# Varying a helical minibinder against an Ilumatobacter protein

The binder covers a patch where a helix of the target presents an arginine among alanines, beside a strand that runs into a loop. The target is a pyridoxamine 5'-phosphate oxidase putative domain-containing protein from Ilumatobacter. Every structure and effect here is predicted, and none comes from measurement.

Target sequence: MHMSIPVAIDALEAKTQEYDYAYLLTVNDDQTPKIVAVRPVWDGATITIDEGGRSARNSAARSTVTISYPPLDPTGYTLIIDGTASVDTAGEAVTISVAPTGAVLHRPAPAGFEAAADGCGHDCAPIDS

Starting binder, 77 residues: GLSDLSDSEMNKLEIIAINASEQVNKKYGKYFFSGNEEDDKKSKKKFLKLADKAGLKFDDSNFEEVKEFSKEFLKQV

The binder's first helix makes most of the contacts, spanning the target from helical residues A56, R57, A60 and A61 to strand residue V87 and the loop from T89 to V94. Its second helix meets that same loop, while its third helix and C-terminus reach the target's R57 and D29. All swaps are in the binder, and each variant is made from the best design so far, which it replaces only if it ranks higher.

## 1. E14Y, I18V, V77D

Together, E14Y, I18V and V77D are predicted to weaken binding greatly. Tyrosine cannot keep E14's salt bridge to target R57, valine has less reach toward target A60 and A61, and aspartate puts a like charge beside target D29. Any of these could matter, but the variant has no reliable modelled position to check.

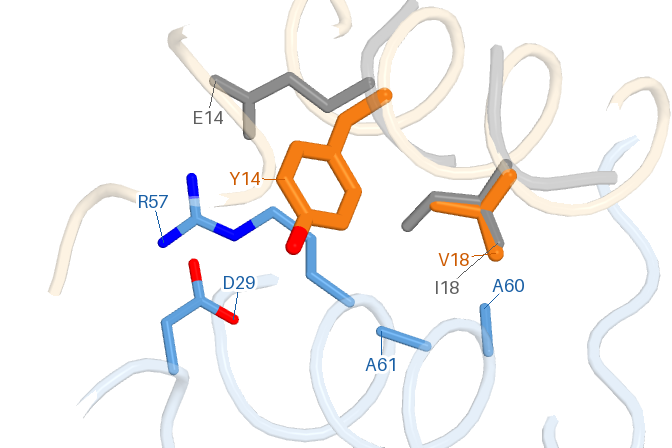
I18V and E14Y near target R57, A60 and A61, with old side chains gray, new ones orange and target residues blue. Only one of the repeated predictions is pictured each time, with dashes for its possible hydrogen bonds; the discussion ignores those that don't recur across predictions.

## 2. N11T, I18M

N11T with I18M is expected to hurt. Binder N11 lies against target G53 and hydrogen-bonds to its backbone, which the shorter threonine may not reach. Flexible methionine may also fit the target's alanines less snugly, though the new contacts are uncertain.

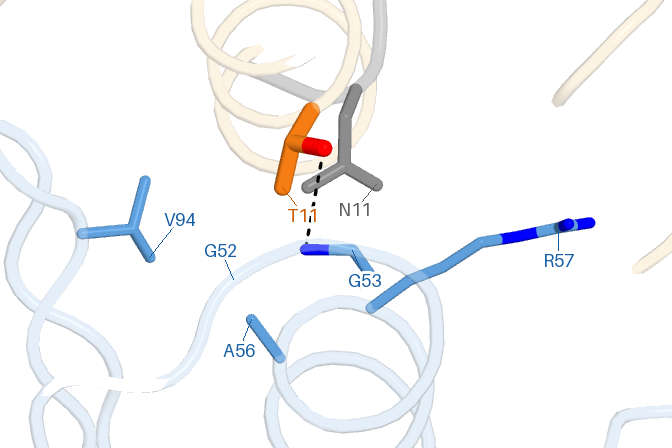
N11T beside target G52, G53 and A56.

## 3. I15V, N19M, K53L

Combining I15V, N19M and K53L is predicted to diminish binding sharply. I15 nestles among target A56, R57, V87 and T89, N19 bonds to the V87 backbone, and binder K53 touches target A90. Trimming a central side chain and removing a hydrogen-bonding amide are plausible reasons why no dependable complex emerges.

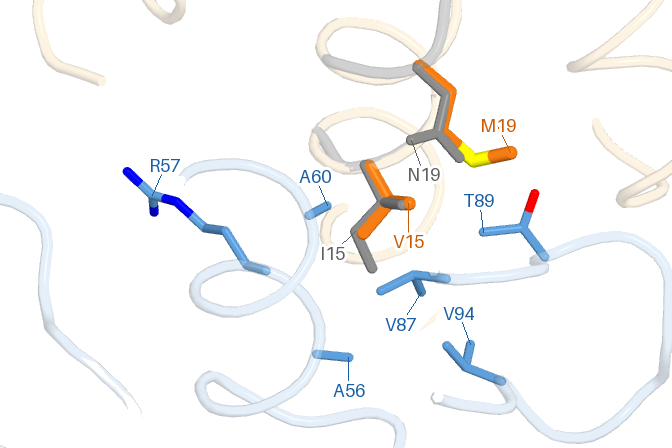
I15V and N19M, overlaid on the earlier pose, near target A56, V87 and T89.

## 4. L5S, E14K, K53S

The swaps L5S, E14K and K53S are expected to hurt badly. Binder L5, in a loop, has no lasting contact with the target. Lysine at 14 would turn attraction to target R57 into repulsion, and serine may fall short of target A90, but the variant's placement is unresolved.

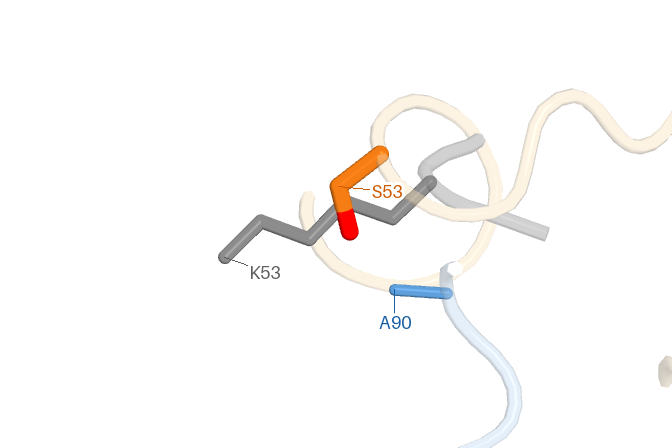
K53S, overlaid on the earlier pose, beside target A90.

## 5. E14R, A54T

Binding is predicted to weaken greatly with E14R and A54T. Again a positive charge replaces the partner of target R57, while threonine adds a branch where binder A54, on the second helix, meets target T89. Repulsion and crowding are both possible, with no trustworthy geometry to separate them.

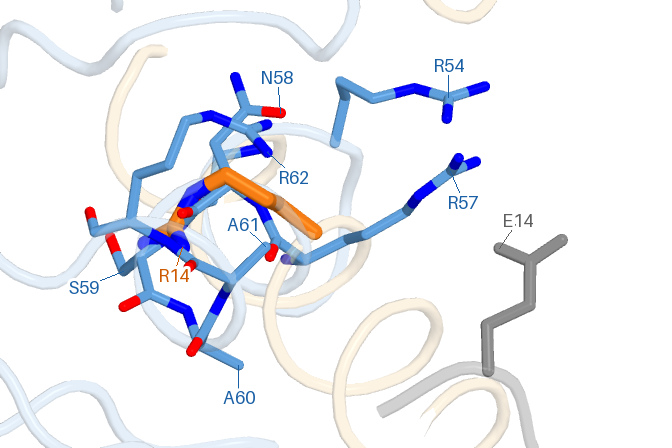
E14R, overlaid on the earlier pose, along target R54 to R62.

## 6. K12Y, Q76E

Pairing K12Y with Q76E is predicted to diminish binding steeply. K12 hydrogen-bonds to the backbone of target G91 and rests on V94, whereas Q76 only grazes target D29. The new arrangement is unclear, but a rigid ring may suit that loop less well than a flexible amine.

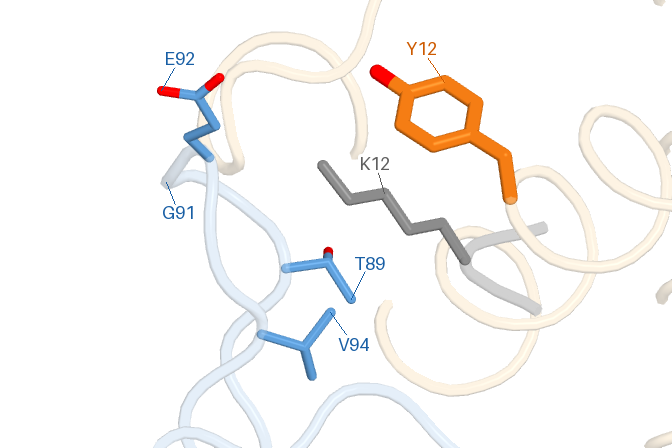
K12Y, overlaid on the earlier pose, near target T89, G91 and V94.

## 7. F73E, V77K

F73E and V77K are expected to hurt considerably. In the starting design, F73 leans on target R57 and V77 on target D29. The new charges look complementary, yet the binder finds no convincing position. Perhaps exposed charge pairs cannot repay the lost nonpolar packing.

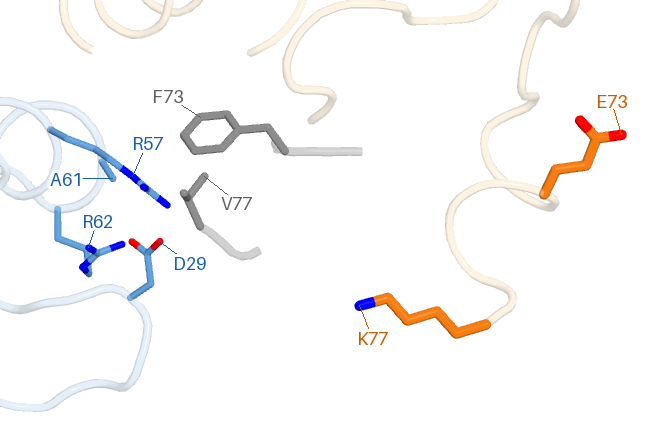
V77K and F73E, overlaid on the earlier pose, near target D29 and R57.

## 8. E14D, I18W

With E14D and I18W, predicted binding weakens sharply. Aspartate keeps the charge but may be too short for target R57, and tryptophan may be too large to lie against target A60 and A61. The modelled complex is too uncertain to say which matters.

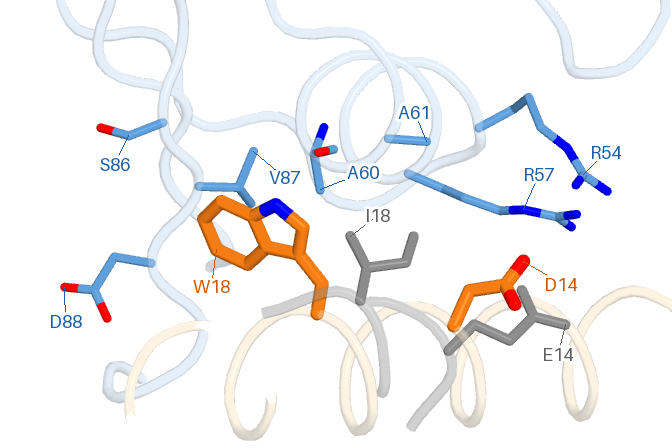
I18W and E14D, overlaid on the earlier pose, near target R57, A60 and A61.

## 9. I18W, A54L, V77K

The combination of I18W, A54L and V77K is predicted to diminish binding greatly. Each swap enlarges a side chain already touching the target, at A60 and A61, T89 and D29 respectively. Crowding could explain why the binder no longer settles into a clear position.

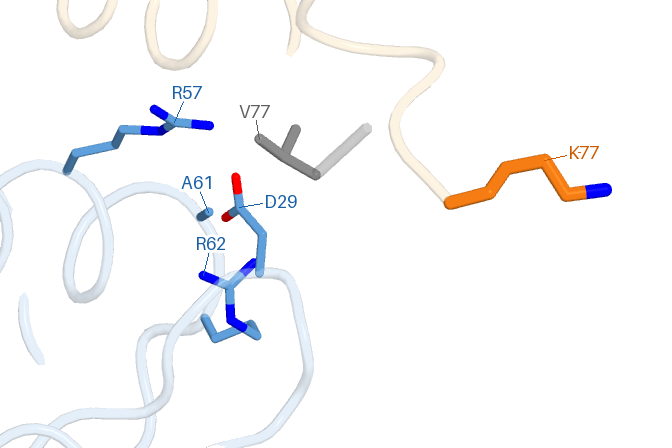
V77K, overlaid on the earlier pose, near target D29, A61 and R62.

## 10. I18V, K53W

I18V plus K53W is expected to hurt severely. Valine removes a carbon from the contact with target A60 and A61, while tryptophan puts a broad ring where lysine met target A90. Neither new contact is reliably modelled, so the cause stays open.

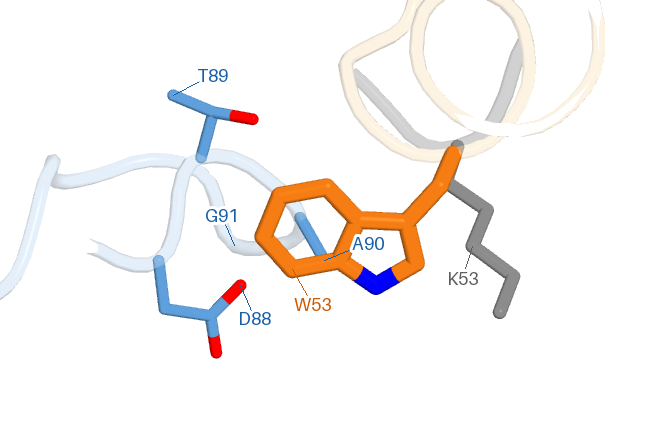
K53W, overlaid on the earlier pose, beside target D88 to G91.

## 11. K12Y, S61D

K12Y, this time with S61D, is predicted to weaken binding greatly. Binder S61 sits in a loop with no persistent target contact. Suspicion therefore falls on losing K12's bond to target G91, although the variant cannot be placed with confidence.

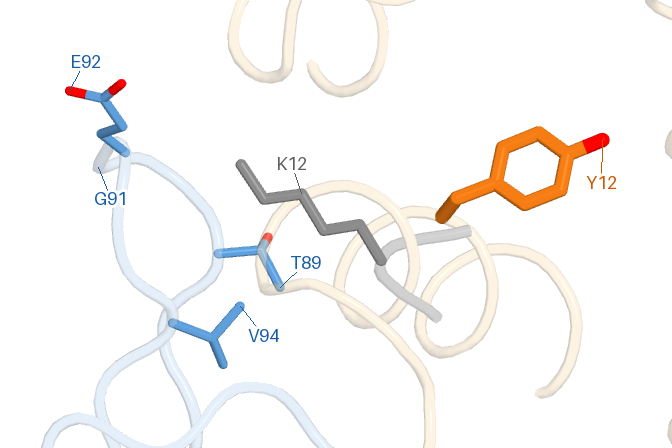
K12Y, overlaid on the earlier pose, beside target G91, E92 and V94.

## 12. I16W, A54L

Predicted binding diminishes steeply with I16W and A54L. Both positions face target T89, which binder I16 brushes and binder A54 touches directly. There may be little room for extra bulk, though no firm structure confirms a clash.

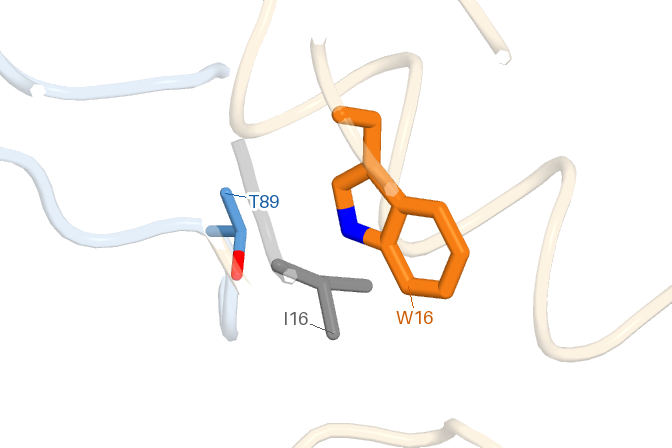
I16W, overlaid on the earlier pose, next to target T89.

## 13. E14F, I16W

E14F alongside I16W is expected to hurt badly. Phenylalanine might stack on target R57, but it forfeits the salt bridge, and tryptophan may again crowd target T89. Where either ring ends up is uncertain.

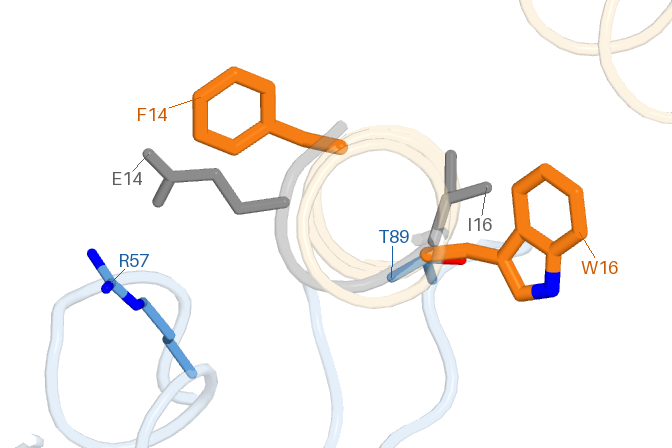
E14F and I16W, overlaid on the earlier pose, with target R57 and T89.

## 14. Q76K, V77N

At the C-terminus, Q76K and V77N are predicted to weaken binding. Lysine could in principle attract target D29, which Q76 hardly reaches, but no such pairing is reliably modelled. Replacing V77's nonpolar contact with an amide may cost more than the charge offers.

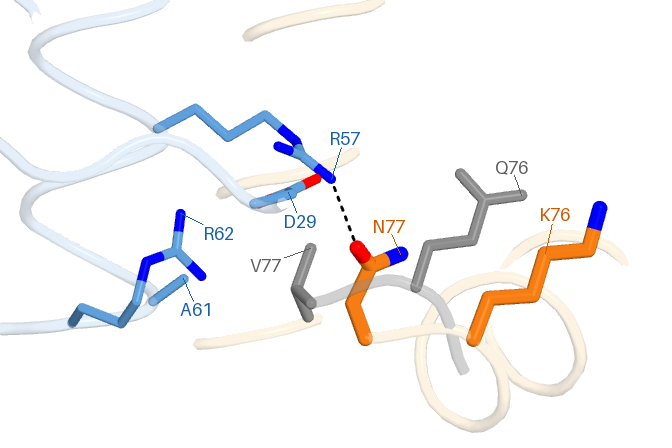
V77N and Q76K near target D29, A61 and R62.

## 15. K12Y, N19H

The pair K12Y and N19H is predicted to diminish binding sharply, so the start remains the best design so far. The original residues hydrogen-bond to the target backbone at G91 and V87. Such bonds need precise geometry that rings may not reproduce, and the variant's position is poorly defined.

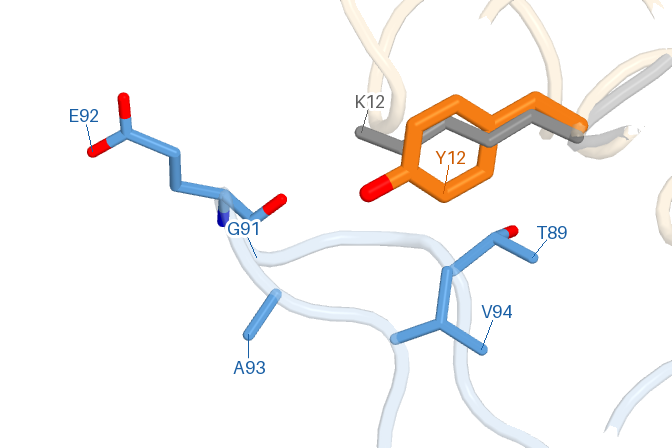
K12Y, overlaid on the earlier pose, near target T89, G91 and V94.

## 16. E22K, N25K, K46I

Together, E22K, N25K and K46I are predicted to boost binding greatly, and all are carried forward. On the first helix, E22 had no stable target contact, whereas K22 hydrogen-bonds to the backbone of target A60. Lysine can donate to a backbone carbonyl as glutamate cannot, making this the likeliest contributor. K25 and I46, like their predecessors, make no lasting target contact, but could act through the binder's fold.

The interface also shifts. Binder K12 now touches target T89 and bonds to its backbone, while binder I15 loses contact with target R57 and binder K53 with target A90.

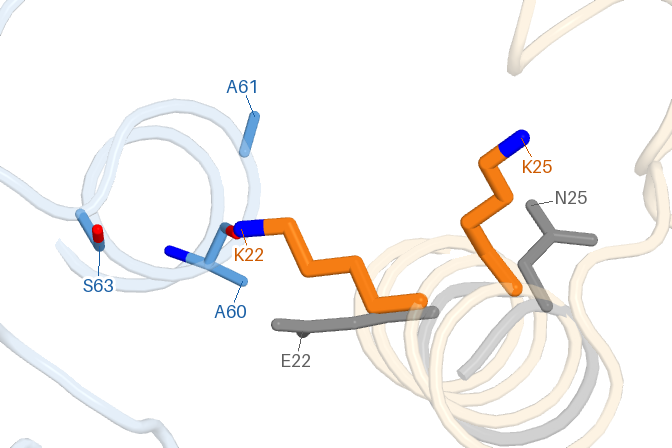
E22K and N25K with target A60, A61 and S63.

## 17. I15L, V77E

I15L with V77E is expected to hurt severely, and neither swap is kept. In the best design so far, I15 fits among target A56, V87 and T89, and V77 touches target D29 and A61. Leucine's different branching may spoil that fit, and glutamate may repel D29, but the new contacts are unresolved.

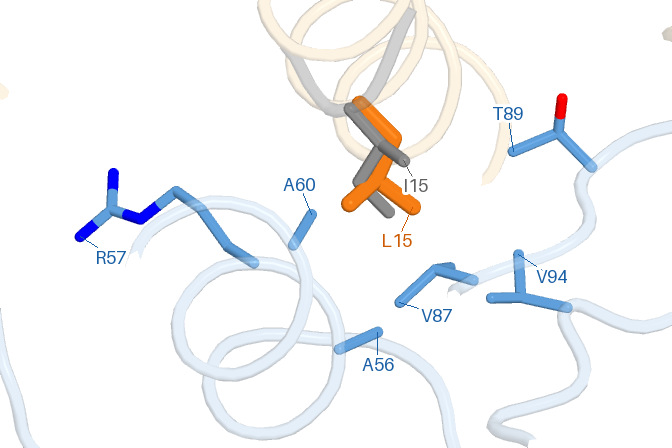
I15L among target A56, V87 and T89.

## 18. S8K, Y31E

S8K and Y31E are predicted to strengthen binding, and both join the best design so far. S8, on the first helix, had no regular partner on the target. The longer K8 forms a salt bridge with target E92 and hydrogen-bonds to its backbone. That probably explains the gain, since binder loop position 31 has no sustained target contact before or after, but neither swap is tested alone.

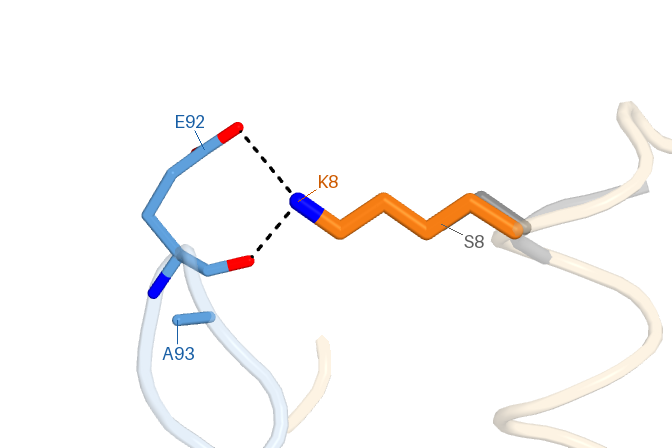
S8K beside target E92 and A93.

## 19. I15F, K22E, F73I

Binding is predicted to weaken greatly with I15F, K22E and F73I. Phenylalanine may overfill the space among target A56, V87 and T89, glutamate cannot donate K22's bond to target A60, and isoleucine removes the ring from target R57. Without a dependable complex, their shares remain unknown.

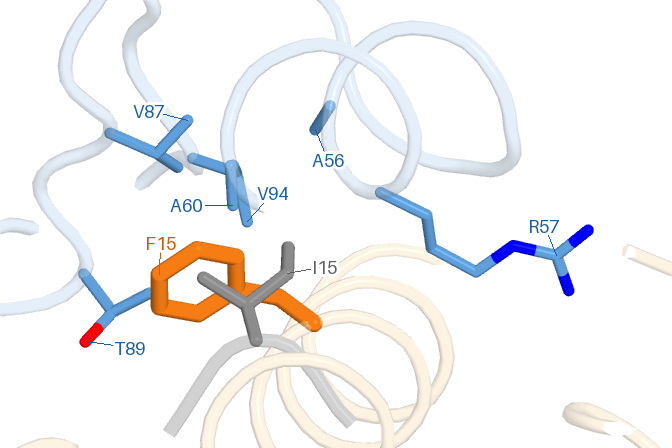
I15F among target A56, V87 and T89.

## What the target wants from a binder

The best design overall is variant 18, which carries S8K, E22K, N25K, Y31E and K46I. Its interface is confidently modelled, and it is predicted to bind far better than the start.

Final sequence: GLSDLSDKEMNKLEIIAINASKQVKKKYGKEFFSGNEEDDKKSKKIFLKLADKAGLKFDDSNFEEVKEFSKEFLKQV

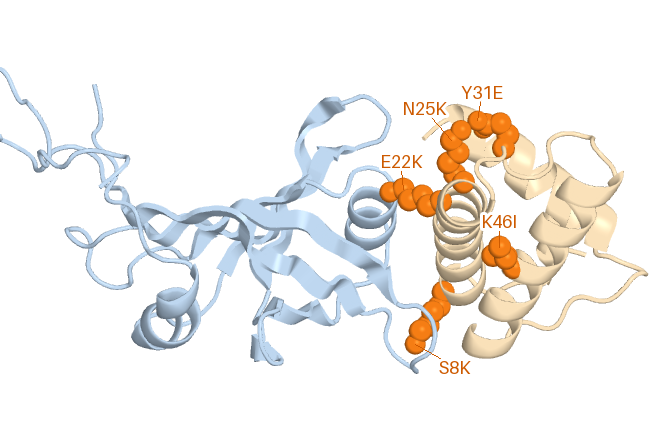
The final complex, with the target pale blue, the binder pale orange and side chains that differ from the start as orange spheres.

The predictions favor a first helix with a compact nonpolar center: I15 against target A56, V87 and T89, I16 against T89, and I18 against A60 and A61. Around it they favor side chains that hydrogen-bond to the target backbone, namely N11 to G53, K12 to T89 and G91, N19 to V87 and K22 to A60. Charges are matched locally, with E14 at target R57 and K8 at target E92. Beyond that helix, the favored design keeps a small A54 at target T89, an aromatic F73 at target R57 and a nonpolar V77 at target D29 and A61.

The predictions argue against replacing E14 or K12, reshaping I15 or I18, adding bulk at binder positions 16 and 54, or making position 77 polar. Because the swaps come in groups, each of these preferences is an inference. Both predicted gains leave the existing contact residues in place and include a lysine that reaches a new partner at the edge of the interface.